The target is bS6, a protein of the small ribosomal subunit, from Candidatus Lambdaproteobacteria. Its binding site spans several strands, nearby loops and the helices toward its C-terminus.

Target sequence: MVTREYELMVVADGRMTAEENEVVLKRHREVIKKNGGKILSEVDWGRRKLSYSINKRSHGIYSILYLEANGAVLTETQKQLGYDEQILKFFVVQVDSAKKAKADFEALKAEPTKHSKLMTDIVGA

Starting design, a 66-residue minibinder: GESEEAREMREPLREFYSEANEDEEAQRRIARLFAEFARQAGVDFSSPIAAYLLAMEAMEKILENQ

All structures and outcomes here are computed predictions, not measurements. Each trial edits the template, the best design so far. Edited residues belong to the binder, and the residues they touch belong to the target.

Trial 1 combines I49A, A51F and L53N in helix 3. Ile49 lies against Glu7, Leu8, Met9 and Phe91, Ala51 grazes Met119, and Leu53 meets Trp45 and Phe105. How does this exchange fare?

Prediction: The variant binds more weakly in the model, which cannot place it reliably. Shrinking Ile49 and making Leu53 polar may sacrifice hydrophobic packing.

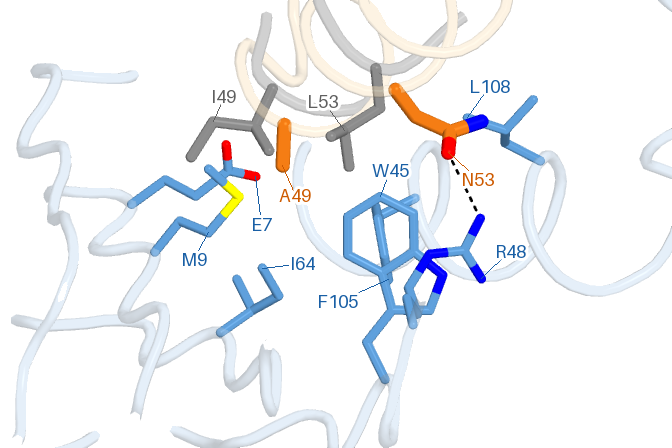
I49A and L53N near target Met9, Trp45 and Phe105, with old side chains gray, new ones orange and target residues blue. Each close-up shows one of several predicted models, with close polar atoms joined by dashes; the text counts only contacts that most of the models share.

Trial 2 makes F37Y, A50K and K61R. Phe37 rests on Ile122, Ala50 sits against Phe105 and Leu108, and Lys61 brushes Ser116. What do larger side chains do?

Prediction: They are expected to reduce affinity, and the pose is uncertain. A long, charged lysine may suit Ala50's nonpolar surroundings poorly.

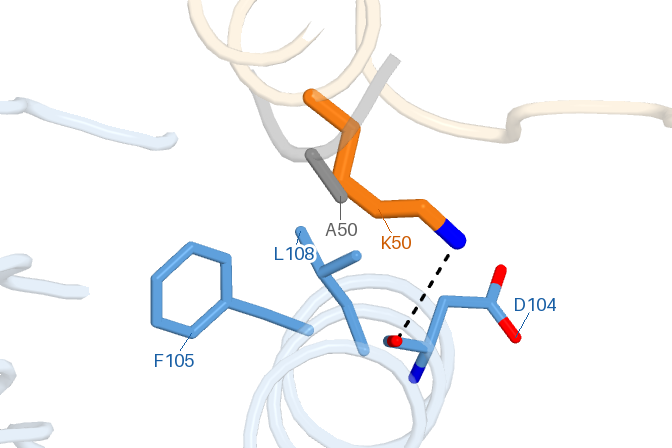
A50K beside target Asp104, Phe105 and Leu108.

Trial 3 tries E24K, L53Q and E60D. Glu24 lightly touches Gln78, Phe91 and Val92, Leu53 contacts Trp45 and Phe105, and Glu60 skims Ser51. Where does this variant rank?

Prediction: It ranks lower, without a dependable pose. Glutamine's polar amide may be a poor partner for the aromatic rings.

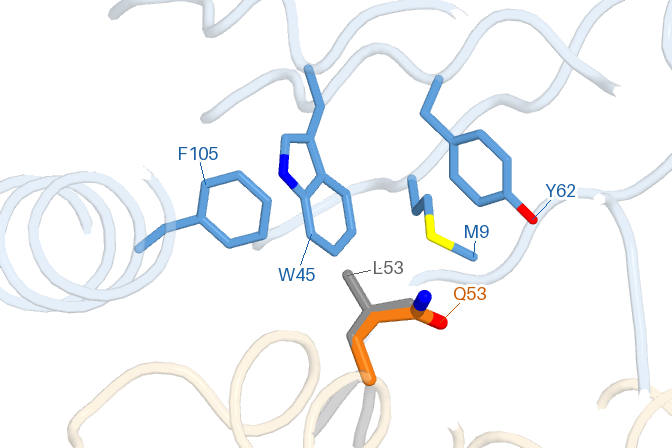
L53Q near target Trp45 and Phe105.

Trial 4 brings A38S, S47N and K61D. Ala38 grazes Leu118, Met119 and Ile122, and Lys61 grazes Ser116, while Ser47 hydrogen-bonds to Glu7 and touches Ala101. What follows?

Prediction: The variant comes out far behind, its placement unresolved. Asparagine may not reproduce serine's compact hydrogen bond, though the other edits could also contribute.

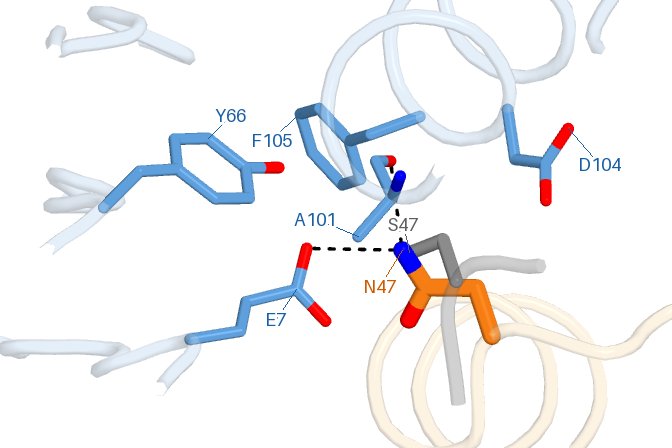
S47N near target Glu7 and Ala101.

Trial 5 pairs N21P with L53I. Asn21, in a loop, hydrogen-bonds to Ser51, and Leu53 lies on Trp45 and Phe105. How do proline and a leucine isomer do?

Prediction: The pair is predicted to bind worse, with no trustworthy pose. Position 53 may need leucine's shape as well as its hydrophobicity, but the proline clouds that inference.

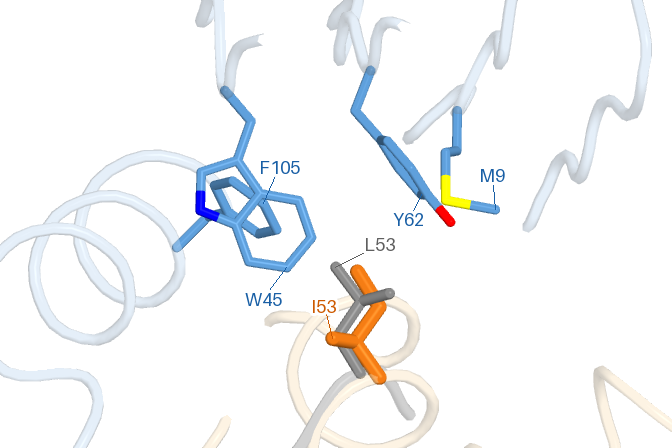
L53I near target Trp45 and Phe105.

Trial 6 tests F37Y and A50K alone, where the template touches Ile122 through Phe37, and Phe105 and Leu108 through Ala50. Does keeping Lys61 change the picture?

Prediction: This variant also ranks below the template and lacks a reliable pose. K61R is therefore unnecessary for the loss, and lysine at position 50 remains the chemical suspect.

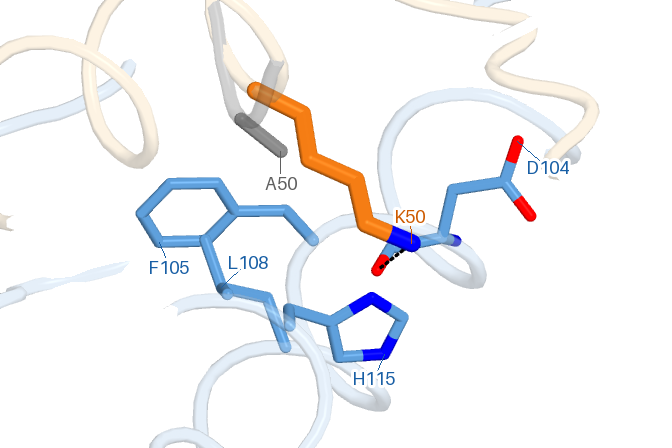
A50K among target Phe105, Leu108 and His115.

Trial 7 introduces Y17I, F34T and I62V. Tyr17 leans on target Tyr52 and hydrogen-bonds to its backbone, Phe34 covers Met119, Ile122 and Val123, and Ile62 touches Val123. What do smaller residues do?

Prediction: The ranking is about unchanged, so the template stays. Ile17 has no steady contact, Thr34 keeps only Met119, and Val62 merely brushes the target. Gains elsewhere, including a salt bridge from binder Asp44 to target Lys100, may compensate.

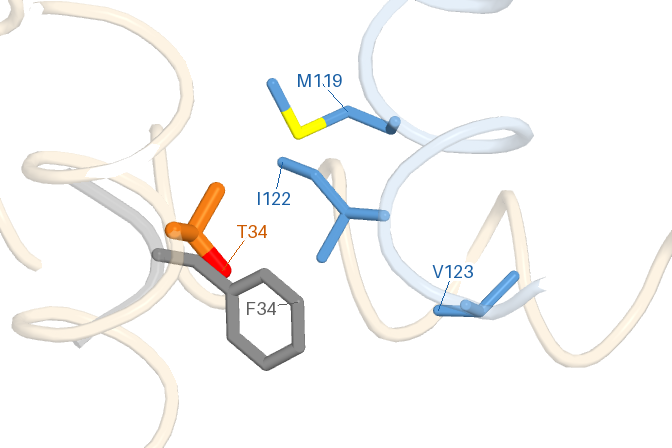
F34T beside target Met119, Ile122 and Val123.

Trial 8 makes Y17F, L53S and A58M. Tyr17 engages target Tyr52, Leu53 meets Trp45 and Phe105, and Ala58 touches Met119 and Thr120. How does this set compare?

Prediction: It falls behind, and the model settles on no pose. Since Tyr17 was replaceable in trial 7, lost packing at 53 or crowding at 58 seems the likelier cause.

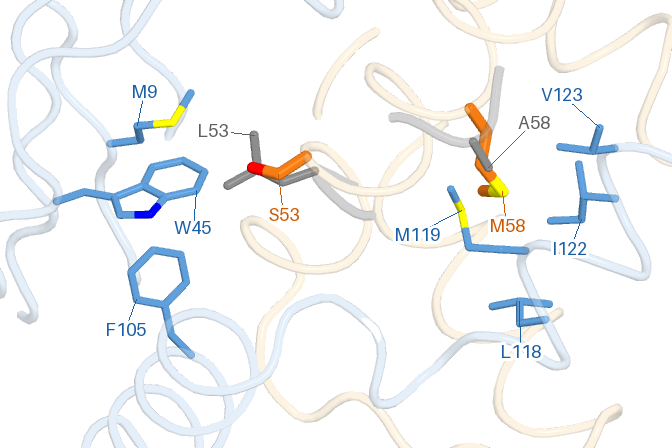
L53S and A58M with target Trp45, Phe105 and Met119.

Trial 9 combines R28A, Y52I and E57Q. Arg28 hydrogen-bonds to the Val92 backbone, binder Tyr52 rests on Phe91 and hydrogen-bonds to Lys89, and Glu57 grazes Ser116. What is the effect?

Prediction: Affinity is expected to fall, and the pose is doubtful. Neither alanine nor isoleucine can make the old side-chain hydrogen bonds, which may explain the drop.

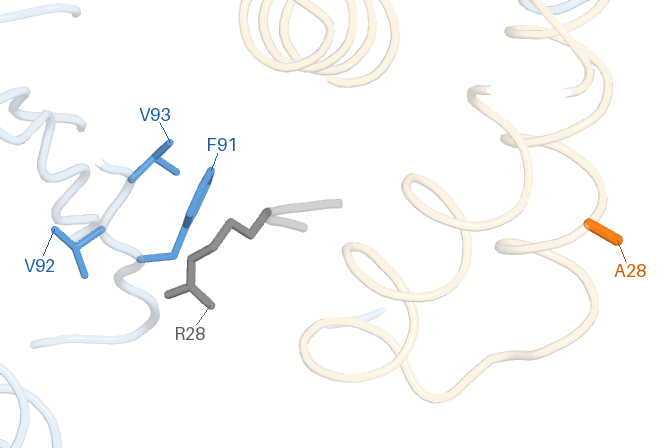
R28A near target Phe91, Val92 and Val93, with the variant laid onto the earlier design's pose.

Trial 10 joins F37Y with S46K. Phe37 contacts Ile122, while Ser46 touches Lys100 and hydrogen-bonds through its backbone to Asp104. How does this pairing rank?

Prediction: It ranks far higher and becomes the template. Tyr37 keeps Ile122, adds packing on Leu118 and hydrogen-bonds to that residue's backbone. Lys46 retains the old contacts and also lies against Asp104, whose negative charge may suit it. Binder helix 1 gains contacts with target Ile122 and Ala125. Neither edit is isolated, but tyrosine's presence here points further toward A50K as the earlier problem.

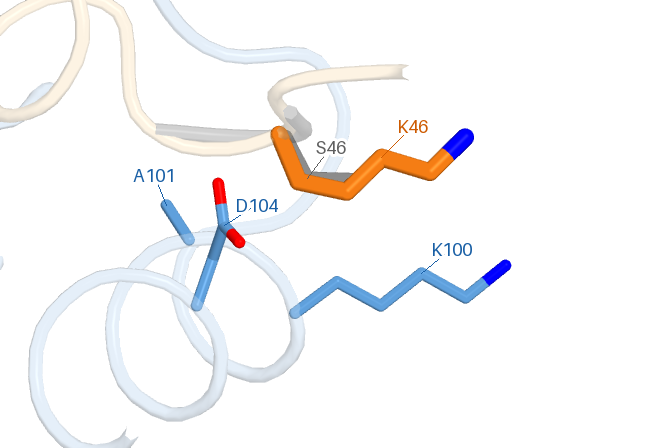
S46K beside target Lys100, Ala101 and Asp104.

Trial 11 makes E57L and E60K. Glu57 now rests on Met119, and Glu60 touches Ser51 and target Tyr52, hydrogen-bonding to the latter's backbone. What happens without these acids?

Prediction: The design is predicted to bind more weakly. Leu57 touches Leu50 and Met119, and Lys60 bonds to the Lys49 backbone, but binder Tyr52 loses its hydrogen bond to target Lys89. That loss, or positive charge near target Lys49, may be responsible.

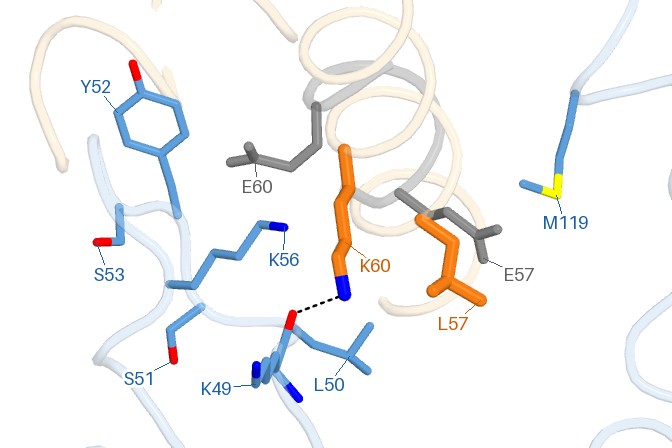
E60K and E57L with target Lys49, Leu50, Tyr52 and Met119.

Trial 12 tries A31T, A58T and K61E. Ala31 brushes Phe91, Ala58 contacts Met119, and Lys61 lies on Val123. Where does this leave the design?

Prediction: It comes out behind. Thr31 still only brushes Phe91, Thr58 adds Val123, and Glu61 has no stable partner. Binder helix 1 loses contacts with target Ile122 and Ala125, a possible cause that cannot be assigned to one edit.

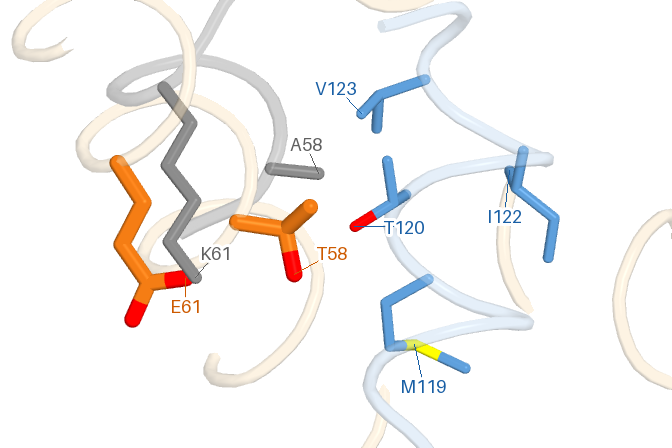
A58T and K61E near target Met119 and Val123.

Trial 13 makes I30L, Y37F and K46S. Ile30 has no steady contact, Tyr37 engages Leu118 and Ile122, and Lys46 meets Lys100 and Asp104. What is the result?

Prediction: Much weaker binding is expected. Leu30 stays off the interface, Phe37 loses Leu118, and Ser46 no longer packs against Asp104. This mirrors trial 10 and supports the value of that pair without separating its members.

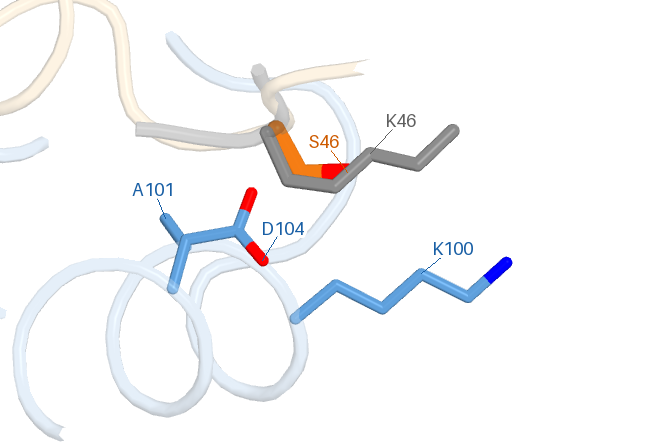
K46S beside target Lys100, Ala101 and Asp104.

Trial 14 combines E24Q, I49V and A58T. Glu24 touches Phe90, and Ala58 touches Met119. Ile49 contacts Glu7, Leu8, Met9, Phe91 and Val93, with a backbone hydrogen bond to Glu7. How do these modest changes fare?

Prediction: They are expected to enhance affinity, and all are carried forward. Gln24 hydrogen-bonds to Gln78 and the Val92 backbone, plausibly because its amide can donate where glutamate cannot. Val49 keeps the Glu7 bond and trades Leu8 and Val93 for Phe105, while Thr58 adds Ile122. A58T also appeared in trial 12, so its own contribution is unclear.

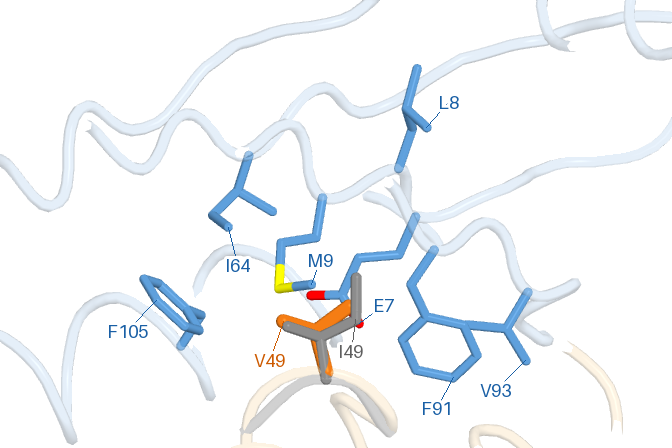
I49V among target Glu7, Met9, Phe91 and Phe105.

Trial 15 introduces E2S, K46R and V49Y. Glu2 skims Asp121 and Gly124, Lys46 meets Lys100 and Asp104, and Val49 sits among Glu7, Met9, Phe91 and Phe105. What follows?

Prediction: The variant ranks far lower and cannot be placed with confidence. Tyrosine may be too bulky for valine's pocket.

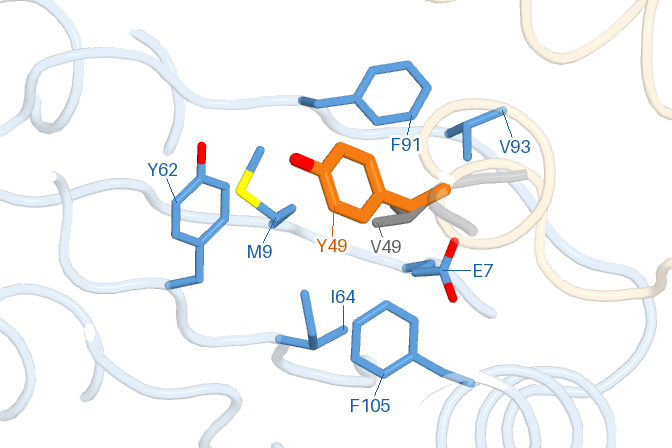
V49Y among target Glu7, Met9, Phe91 and Phe105.

Trial 16 makes G1Y, P48H and V49T. Gly1 grazes Asp121, Pro48 rests on Val93 and Val95, and Val49 fills the pocket by Met9, Phe91 and Phe105. How does this compare?

Prediction: It is predicted to bind far worse, with an uncertain pose. Threonine matches valine's shape but brings a hydroxyl into a largely nonpolar space, and histidine may disrupt proline's packing.

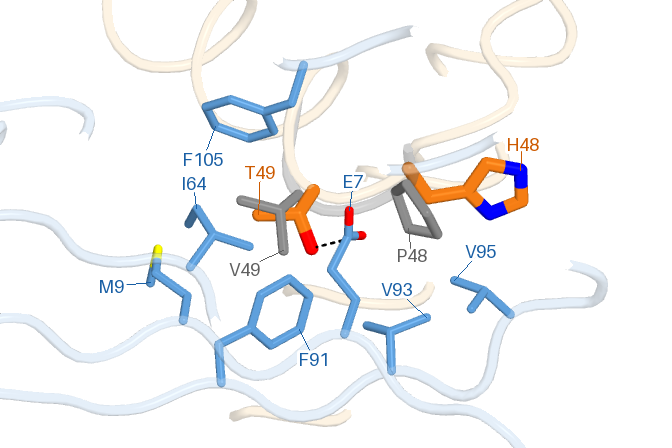
V49T and P48H near target Met9, Phe91, Val93 and Val95.

Trial 17 tries E2A, A6Y and Y52N. Glu2 brushes Asp121 and Gly124, Ala6 contacts Asp121 and Ile122, and binder Tyr52 covers Met9 and Phe91 while hydrogen-bonding to Lys89. What is the outcome?

Prediction: The design drops far behind, with no credible pose. Like isoleucine earlier, asparagine probably cannot supply both a ring's packing and the reach to Lys89. Tyr6 may also crowd its neighbors.

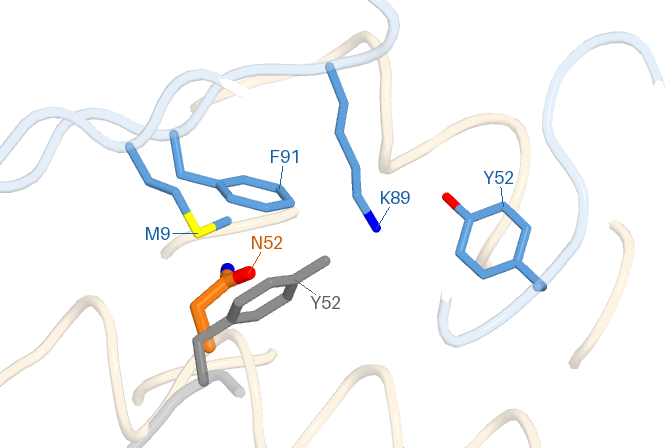
Binder Y52N near target Met9, Lys89 and Phe91.

Trial 18 brings R14L, N21P and Q27M. Arg14 has no steady contact, Asn21 hydrogen-bonds to target Tyr52 and Lys89, and Gln27 lies on Phe91. Where does this set rank?

Prediction: It ranks higher and becomes the template. Leu14 stays clear of the target, Pro21 only brushes target Tyr52, and Met27 spans Lys89 and Phe91. Binder Gln24 swaps its bond to Gln78 for one to the Phe90 backbone. Methionine's nonpolar chain may suit Phe91, though the credit is shared. Proline's acceptance here shifts suspicion in trial 5 toward L53I.

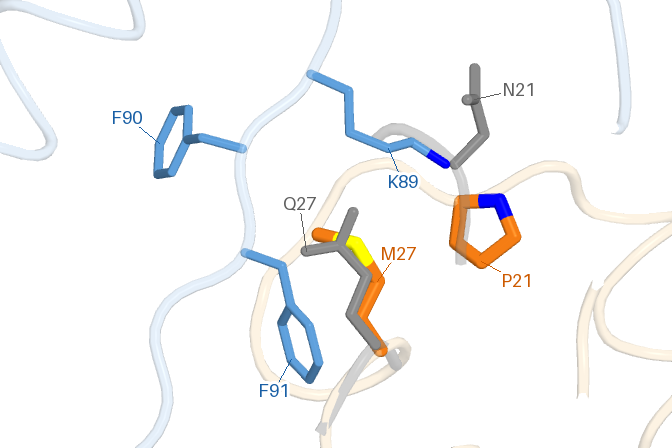
N21P and Q27M near target Lys89, Phe90 and Phe91, with the old binder laid onto the new pose.

Trial 19 pairs A41R with E60M. Ala41 grazes Leu118, and Glu60 forms a salt bridge with Lys49. What does the exchange do?

Prediction: The two designs come out about level, and the template stays. Arg41 touches Leu118 and forms a salt bridge with Asp121, while Met60 rests on Ser51. The new charge pair may simply offset the lost one.

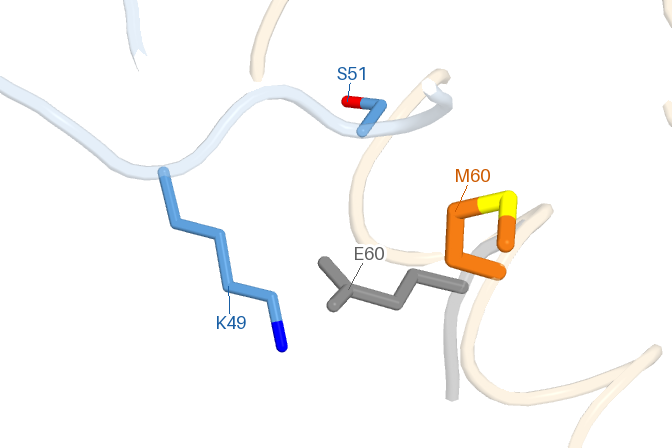
E60M near target Lys49 and Ser51.

The best design is that of trial 18, carrying R14L, N21P, E24Q, Q27M, F37Y, S46K, I49V and A58T. It is predicted to bind far better than the start, with a confidently modelled interface.

Final sequence: GESEEAREMREPLLEFYSEAPEDQEAMRRIARLFAEYARQAGVDFKSPVAAYLLAMETMEKILENQ

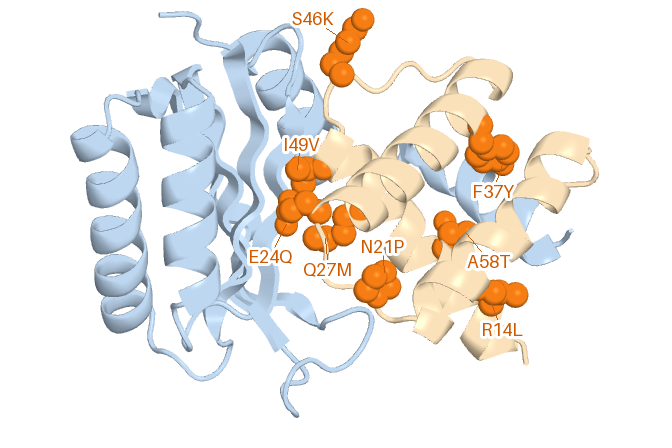
The final complex, target pale blue and binder pale orange, with side chains that differ from the start as orange spheres.

Because edits came in groups, each positional preference is an inference. The predictions favor a hydrophobic center on binder helix 3: Pro48 on target Val93 and Val95, a branched nonpolar residue at 49 against Met9 and Phe91, Tyr52 reaching from Phe91 to Lys89, and Leu53 on Trp45 and Phe105. Around it, they favor binder Tyr37 on target Leu118 and Ile122, Lys46 beside Asp104, and Ser47 bonded to Glu7. Along the target strand from Lys89 to Val92, they favor nonpolar Met27, with Gln24 and Arg28 as hydrogen-bond donors to the backbone. They argue against lysine at binder position 50, tiny, bulky or polar residues at 49, and replacing Tyr52 or Leu53.